Mutating a minibinder against a MarR-type protein

The target is an HTH marR-type domain-containing protein from Hyphomicrobiales.

Target sequence: MKDPIAKTIGYRLNHAARLQRALSARLLADLGLFPGQEAVLKLLSEHDGRTMGDLAAALRVRPPTASKTIARLTTQGLVERRATDGDGRLVRVFLTSAGRERGQGVDGVWEALEAEIVDGLDAKERKRLRKLLRKVEKSLAAKLGADHGGDDEAEHAEDDDEG

Starting binder, the first baseline: MIKLTEEDREFIAEMARDHPEIVEAIAEYAKAIGESEEASEAVKAVIDGDADDETYLYVWVLMMEADRYEYYRQ

Co-folded model of the target and the binder:
């Protein structure tokens, strides 16, 4: 019997995301990475020397979770923690050369996951799905921001072609 | 294969024990994705020390995702 909740778009989104995360965790394990560590490596490759607070905020996780993730990366030799400017209270995290190399492997994980997601879809279906997912994302983001969104504009109305 | 250290297992268990708000966030997120029973059993197994590494990893992933889910709930 199929649960009525299981037929909803919301359930499908969350279930597919869970399956993707499970596959991602397995692929990351091949790189010696714990879930969450790949995001730190990517953030630092874009902007090295971030503070512990900046990393926690960017990961959108609680500080203890971020601290443990970074501690594991330090033990693995993929990042270095340093006190800057003699402040002592401000710790910045820097990518090592090993960490930079490991982070490049992470791009391959995202490529592999994308390939798995779209494997059963033709080009038209891929474009349509991406567009629909972005619409759902926009709608939900507006609701979480206490913003009503642009519900007074025509969605793709013939009487206004700006929107 | 993923191999968790004893420290990793202890950390995940301690996070669940010492941070009831994280467990609460996991429960709300798991409900939203239709996995309330699985998540509840996994969290209990981790706390009790009766979990395998796959279960510890599942709980860790739930912690990460529930934290993010909580940000959007304000």
């Amino acid at each position: 019997m199929k649960d009525p909740i299981a037929k909803t778009i919301g359930y499908r989104l969350n279930h597919a995301a869970r399956l993707q995360r499970a596959l991602s965790a397995r692929l990351l394990a091949d790189l010696g990475l714990f879930p969450g560590q790949e995001a730190v490596l990517k953030l630092l490759s874009e902007h090295d020397g971030r503070t512990m607070g900046d990393l926690a905020a960017a990961l959108r996780v609680r500080p203890p979770t971020a601290s443990k993730t970074i501690a594991r990366l330090t033990t693995q030799g993929l990042v270095e923690r340093r006190a800057t400017d003699g402040d002592g209270r401000l710790v910045r995290v820097f990518l090592t050369s090993a960490g930079r190399e490991r982070g490049q492997g992470v791009d391959g994980v995202w490529e592999a996951l994308e390939a798995e997601i779209v494997d059963g879809l033709d080009a038209k279906e891929r474009k349509r799905l991406r567009k629909l997912l972005r619409k759902v994302e926009k709608s939900l983001a507006a609701k979480l921001g206490a913003d009503h969104g642009g519900d007074d504009e025509a969605e793709h109305a013939e009487d206004d072609d700006e929107g | 294969m993923i191999k968790l250290t004893e420290e990793d297992r202890e950390f995940i268990a301690e996070m669940a024990r010492d941070h009831p708000e994280i467990v609460e966030a996991i429960a709300e997120y798991a409900k939203a994705i239709g996995e309330s029973e699985e998540a509840s059993e996994a969290v209990k197994a981790v706390i009790d020390g009766d979990a395998d590494d796959e279960t510890y990893l599942y709980v860790w992933v739930l912690m990460m995702e529930a934290d993010r889910y909580e940000y959007y709930r304000q």

All structures and outcomes here are computed predictions, not laboratory measurements.

Binder Phe11 rests against target Lys68, while binder Trp60 covers target Phe34, Pro35 and Thr65 and hydrogen-bonds to the Pro35 backbone. How does p.Phe11Leu/p.Trp60Ala affect binding?

Result: Unfavourably; predicted binding suffers, and the baseline stays. No reliable pose emerges. Removing aromatic surface probably hurts, though the two mutations cannot be judged separately.

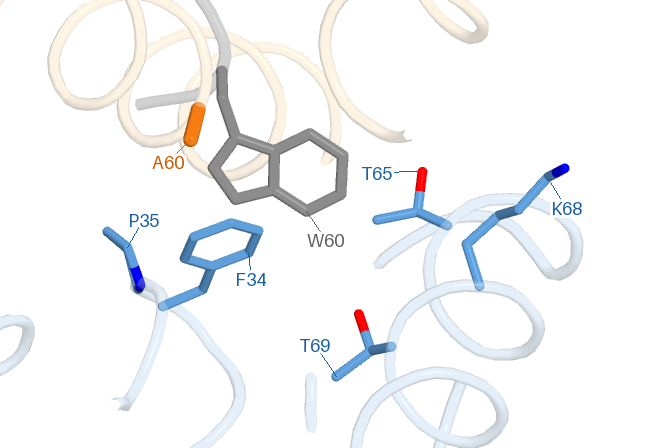
p.Trp60Ala, old side chain gray and new orange, near target Phe34, Pro35 and Thr65 in blue. In every panel, a dashed line is a polar contact in that particular model; a bond that most other predictions lack is treated as absent in the text.

Binder Arg68 hydrogen-bonds to the target's Leu59 backbone and leans on its Arg60. Is p.Arg68Asp an upgrade?

Result: No, a predicted downgrade, with no dependable pose. Aspartate might seem suited to a neighbouring arginine, but it is short and cannot donate that hydrogen bond, which may matter more.

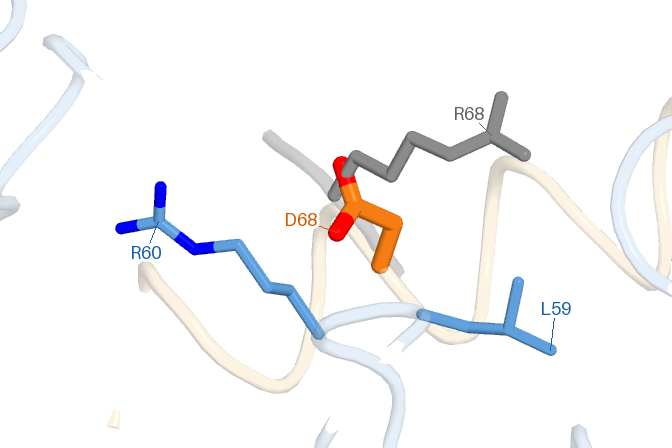
p.Arg68Asp beside target Leu59 and Arg60.

Is p.Trp60Glu, replacing the binder's ring over target Phe34, Pro35 and Thr65, an improvement or a regression?

Result: A predicted regression, leaving the binder's placement uncertain. Glutamate presumably puts charge on a nonpolar patch while giving up the indole's hydrogen bond.

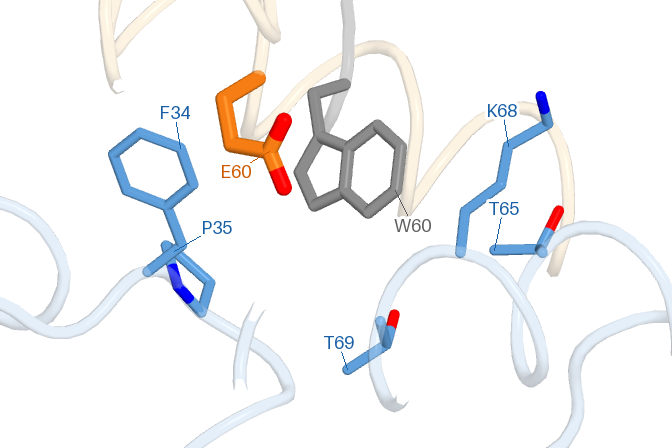
p.Trp60Glu near target Phe34, Pro35 and Thr65.

Binder Tyr29 grazes target Arg21, and binder Gln74 has no lasting contact. Does p.Tyr29Phe/p.Gln74Arg reduce binding?

Result: No, predicted binding holds, and the baseline stays. Neither new residue engages the target steadily, which likely explains the tolerance. Binder Phe11 gains contact with target Arg72, and binder Ile33 with target Asn14, without evident benefit.

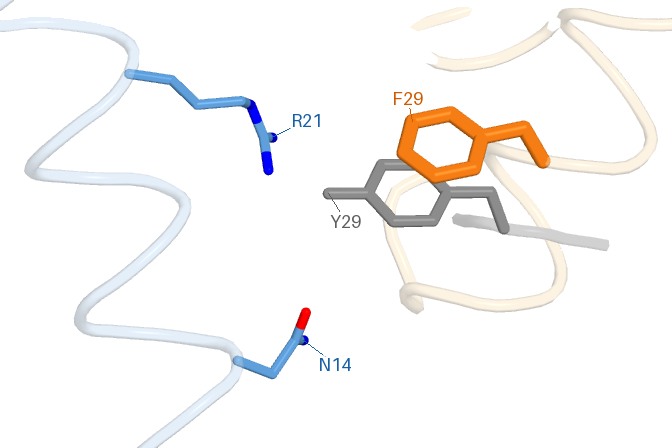
p.Tyr29Phe with target Asn14 and Arg21.

Binder Leu4, in the opening loop, and Leu57, in helix 4, both touch target Phe34. What is the effect of p.Leu4Tyr/p.Leu57Arg?

Result: Unfavourable; modelled binding suffers and no convincing pose appears. Extra bulk or charge beside the target's ring could be responsible.

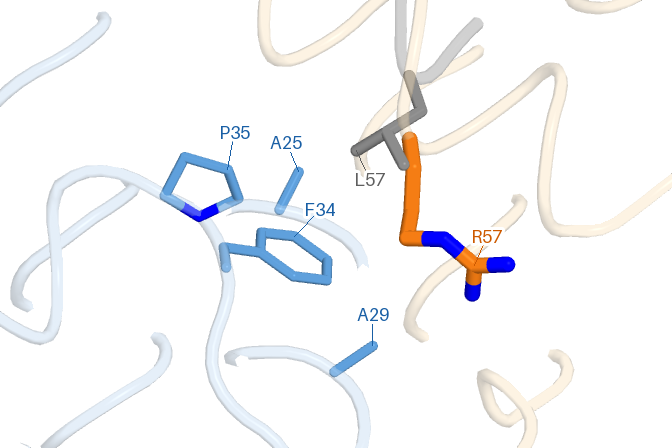
p.Leu57Arg near target Ala25, Ala29, Phe34 and Pro35.

Binder Phe11 lies against target Lys68, and binder Tyr71 against target Arg60. Is p.Phe11Tyr/p.Tyr71Asp an upgrade?

Result: No, a computed downgrade, so the starting design remains the baseline. Without a trustworthy pose, contacts cannot show whether the added hydroxyl or the lost ring matters.

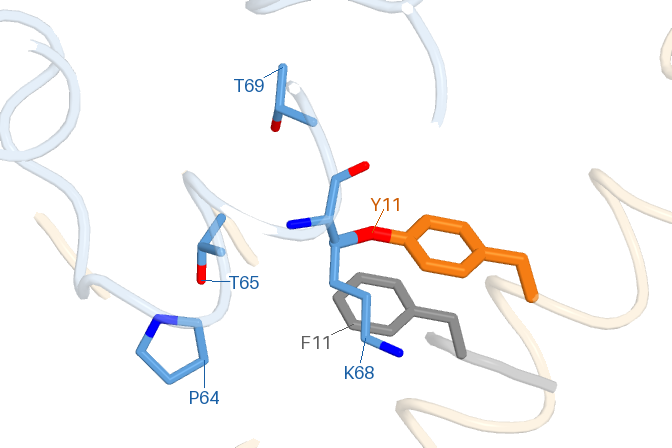
p.Phe11Tyr near target Pro64, Thr65, Lys68 and Thr69.

Binder Met15, in helix 1, touches target Pro64. Is p.Met15Phe an improvement or a regression?

Result: A predicted improvement, and the new baseline. Phe15 spans target Pro64, Thr65 and Lys68, suggesting that a broad, rigid ring fits this helix better than a flexible chain. Binder Phe11 and Trp60 gain target Arg72 and Lys68 respectively, while binder Ile2 leaves target Ala29.

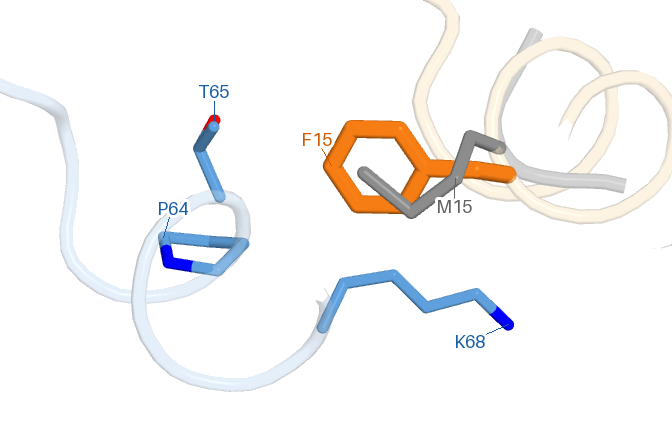
p.Met15Phe with target Pro64, Thr65 and Lys68, the old binder overlaid on the new pose.

Binder Val61 meets target Pro35, and binder Glu70 skims target Arg62. Does p.Val61Gln/p.Glu70Ser reduce binding?

Result: No, predicted binding increases, and both mutations are kept. Gln61 retains target Pro35 and adds Arg21, while Ser70 remains marginal. Glutamine's longer reach is a plausible reason, though its share is not isolated.

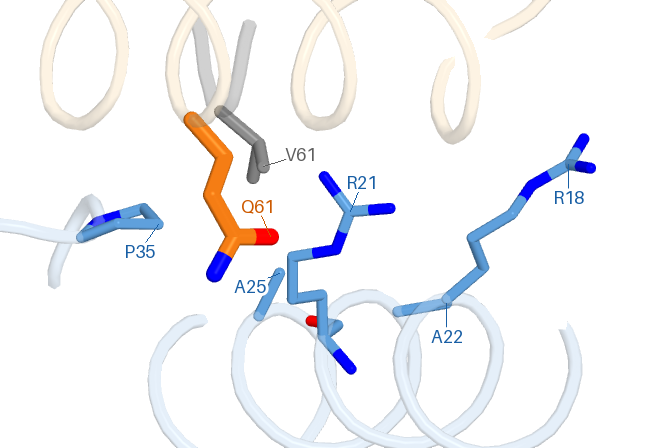
p.Val61Gln near target Arg21 and Pro35.

Binder Met64, in helix 4, sits against target Val61. How does p.Met64Phe affect binding?

Result: Favourably; computed binding improves, and this mutant becomes the baseline. Phe64 contacts target Gly36, Val61 and Thr65, probably filling space beside the glycine, which has no side chain. Binder Arg68 shifts its packing from target Arg60 to Val61, but lies near Arg60's like charge.

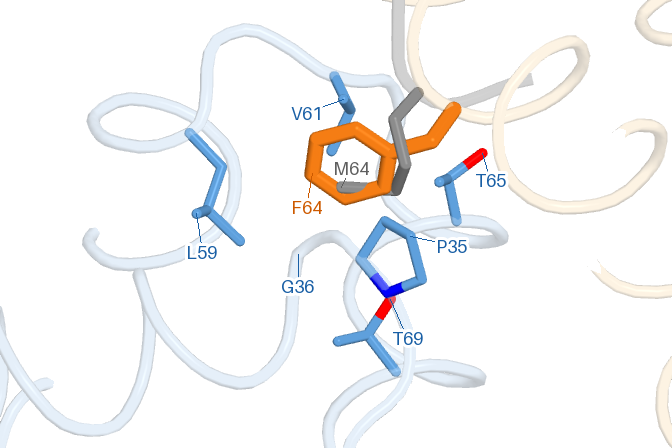
p.Met64Phe among target Gly36, Val61 and Thr65.

Binder Ile22 brushes target Arg62 and Thr65, while binder Tyr71 covers target Arg60 and Val61. Is p.Ile22Trp/p.Tyr71Asp an upgrade?

Result: No, a large predicted downgrade, although Trp22 packs against both neighbours and Asp71 forms a salt bridge with target Arg60. Binder Trp60 loses target Lys68, and binder Arg68 loses target Val61. The ion pair may not repay the lost ring, or the new tryptophan may disturb the fit.

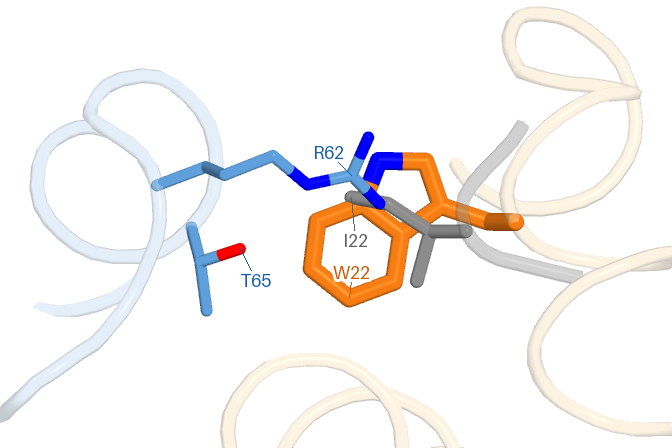
p.Ile22Trp beside target Arg62 and Thr65.

Binder Phe11 now touches target Phe34, Lys68 and Arg72. Binder Gln61 meets target Pro35 and Arg21, hydrogen-bonding to the latter's backbone. Is p.Phe11Leu/p.Gln61Tyr an improvement or a regression?

Result: A severe predicted regression. Leu11 keeps only target Lys68, and Tyr61 preserves the packing but not the hydrogen bond. Either loss could contribute.

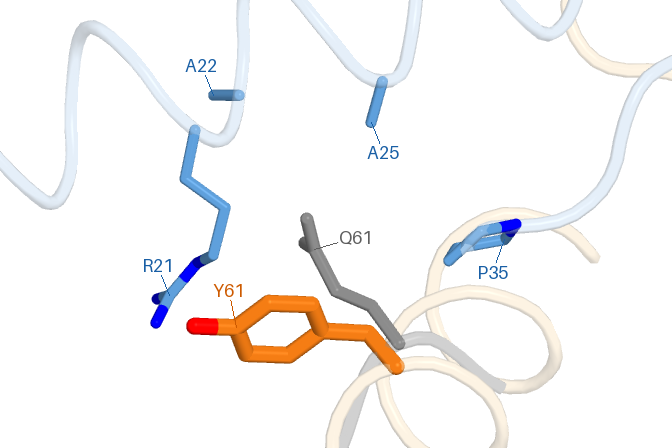
p.Gln61Tyr near target Arg21 and Pro35.

Binder Leu57 contacts target Phe34 and Pro35. Binder Arg68 bonds to the target's Leu59 backbone, touches its Val61 and sits near its Arg60. Does p.Leu57Tyr/p.Arg68Gln reduce binding?

Result: No, modelled binding increases, and both mutations join the baseline. Tyr57 keeps leucine's contacts and adds packing and hydrogen bonding with target Ala25, Ala29 and Leu33, bonding to their backbones. Gln68 keeps the Leu59 bond without the charge repulsion. Either may help offset the loss of binder Glu54's salt bridge to target Arg26 and binder Gln61's hydrogen bond.

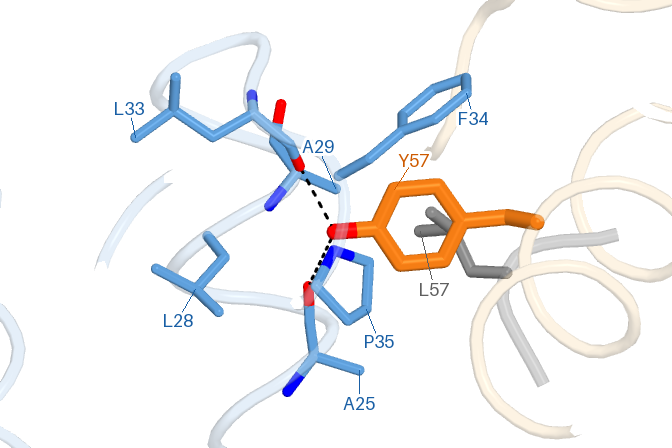
p.Leu57Tyr among target Ala25, Ala29, Leu33, Phe34 and Pro35.

Binder Ile33 lightly touches target Asn14, Arg18 and Arg21, while binder Phe64 rests on target Gly36, Val61 and Thr65. What is the effect of p.Ile33Glu/p.Phe64Val?

Result: Unfavourable; predicted binding suffers. Both new residues make only glancing contact, and valine probably leaves a gap. Binder Glu35 and Glu38 also lose salt bridges to target Arg21 and Arg18 respectively, so the cause may be shared.

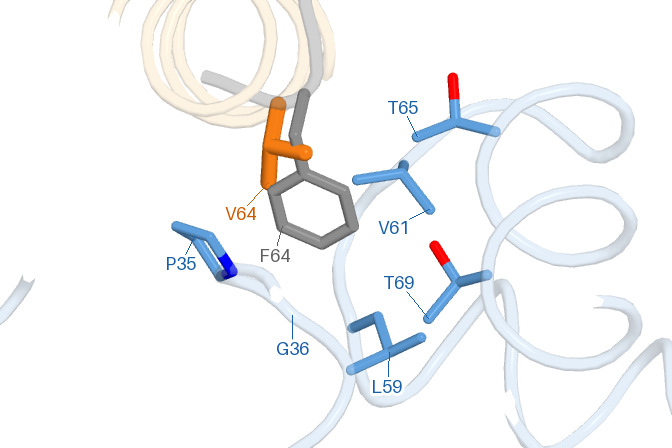
p.Phe64Val near target Pro35, Gly36, Val61 and Thr65.

Binder Phe15 spans target Pro64, Thr65 and Lys68, while binder Tyr57 nestles among target Ala25, Ala29 and Leu33 to Pro35. Is p.Phe15Ile/p.Tyr57Thr an upgrade?

Result: No, a steep computed downgrade. Ile15 retains only target Lys68, and Thr57 only target Pro35, with tyrosine's hydrogen bonds gone. These short, branched side chains apparently lack the rings' reach.

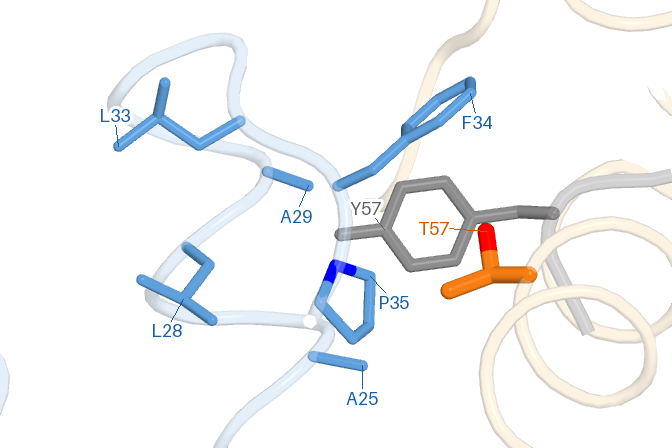
p.Tyr57Thr near target Ala25, Ala29, Leu33 and Pro35.

Binder Ile33, in helix 2, only skirts target Asn14, Arg18 and Arg21. Is p.Ile33Trp an improvement or a regression?

Result: Neither; it is predicted to perform on par and is not kept. Trp33 lies against target Asn14, Ala17 and Arg18, and its backbone hydrogen-bonds to that arginine. The contacts do not explain why no gain follows.

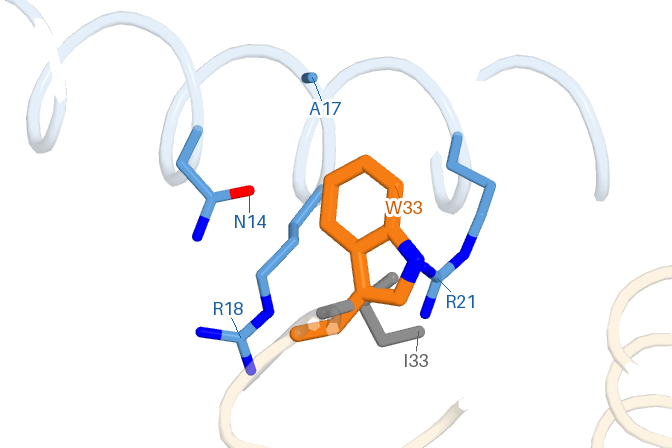
p.Ile33Trp beside target Asn14, Ala17, Arg18 and Arg21.

Binder Asp67 packs against target Val61 and Arg62, forms a salt bridge with that arginine, and hydrogen-bonds to its backbone and to target Thr65. Does p.Asp67Tyr reduce binding?

Result: Yes, predicted binding falls sharply, with no reliable pose. A bulky, neutral ring presumably cannot reproduce the compact carboxylate's polar network.

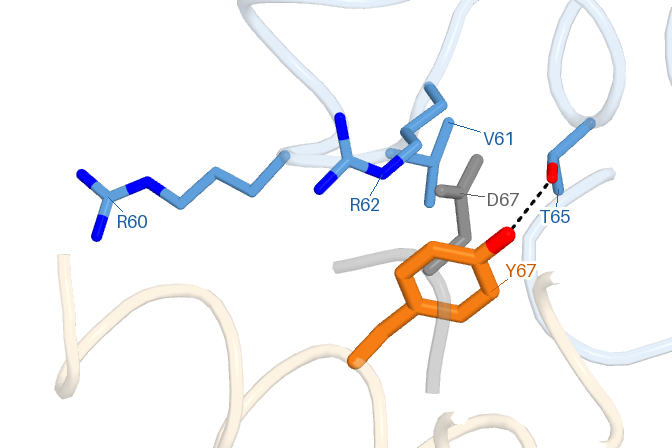
p.Asp67Tyr near target Arg60, Val61, Arg62 and Thr65.

Binder Ile12 touches target Phe34, and binder Phe15 covers target Pro64, Thr65 and Lys68. How does p.Ile12Arg/p.Phe15Lys affect binding?

Result: Very unfavourably; modelled binding suffers greatly. Arg12 finds no stable partner, and Lys15 meets only the like-charged target Lys68. Binder Glu14 loses its salt bridge to that lysine, and binder Asp8 and Phe11 leave target Phe34. Positive charge seems ill suited to this partly nonpolar, partly basic surface.

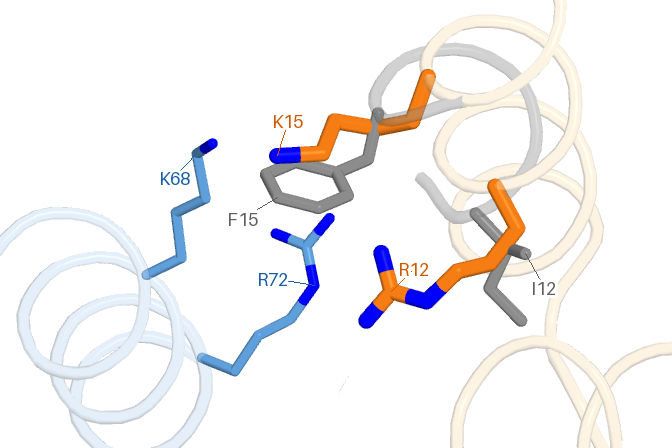
p.Ile12Arg/p.Phe15Lys with target Lys68 and Arg72, the old binder overlaid on the new pose.

Binder Phe11 contacts target Phe34, Lys68 and Arg72, and binder Asp67 engages target Val61, Arg62 and Thr65. Is p.Phe11Leu/p.Asp67Ile an upgrade?

Result: No, a large predicted downgrade, with the pose unresolved. Isoleucine can make none of aspartate's polar side-chain bonds, a likely cause, though the smaller Leu11 may also contribute.

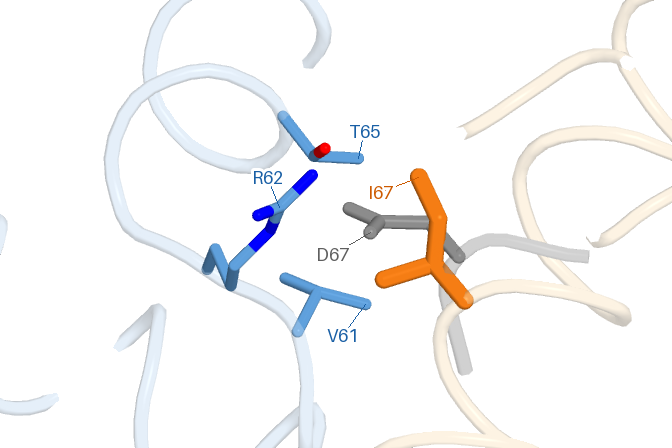
p.Asp67Ile near target Val61, Arg62 and Thr65.

The best design carries p.Met15Phe/p.Leu57Tyr/p.Val61Gln/p.Met64Phe/p.Arg68Gln/p.Glu70Ser. It has a confidently modelled interface and is predicted to bind far better than the start.

Final sequence: MIKLTEEDREFIAEFARDHPEIVEAIAEYAKAIGESEEASEAVKAVIDGDADDETYYYVWQLMFEADQYSYYRQ

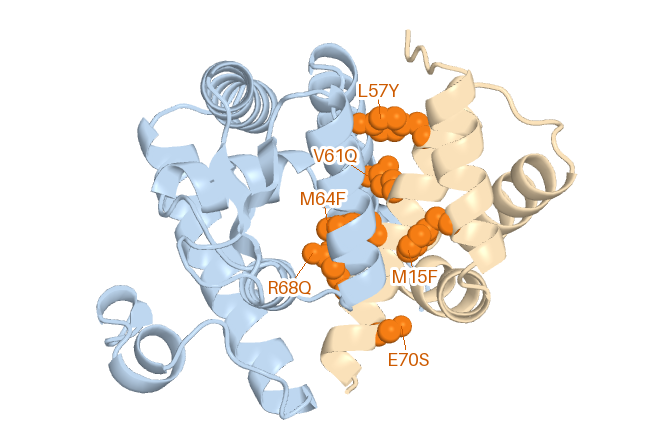
The final complex, target pale blue and binder pale orange, with mutated side chains as orange spheres.

The predictions favour an interface carried mainly by binder helices 1 and 4. They prefer aromatic residues over the target's nonpolar surfaces: binder Trp60 on target Phe34 and Pro35, binder Phe15 on target Pro64, Thr65 and Lys68, and binder Phe64 beside target Gly36 and Val61. They also favour a small acid, binder Asp67, at target Arg62 and Thr65. Single mutations support each of these choices.

Paired mutations suggest, less directly, keeping rings at binder positions 11 and 71, nonpolar residues at 4 and 12, tyrosine at 57 to reach the target's backbone, and glutamine at 61 and 68. The predictions discourage shrinking the interface rings, acids at binder positions 60, 68 or 71, and positive charge at 12, 15 or 57, although much of that evidence also comes from pairs.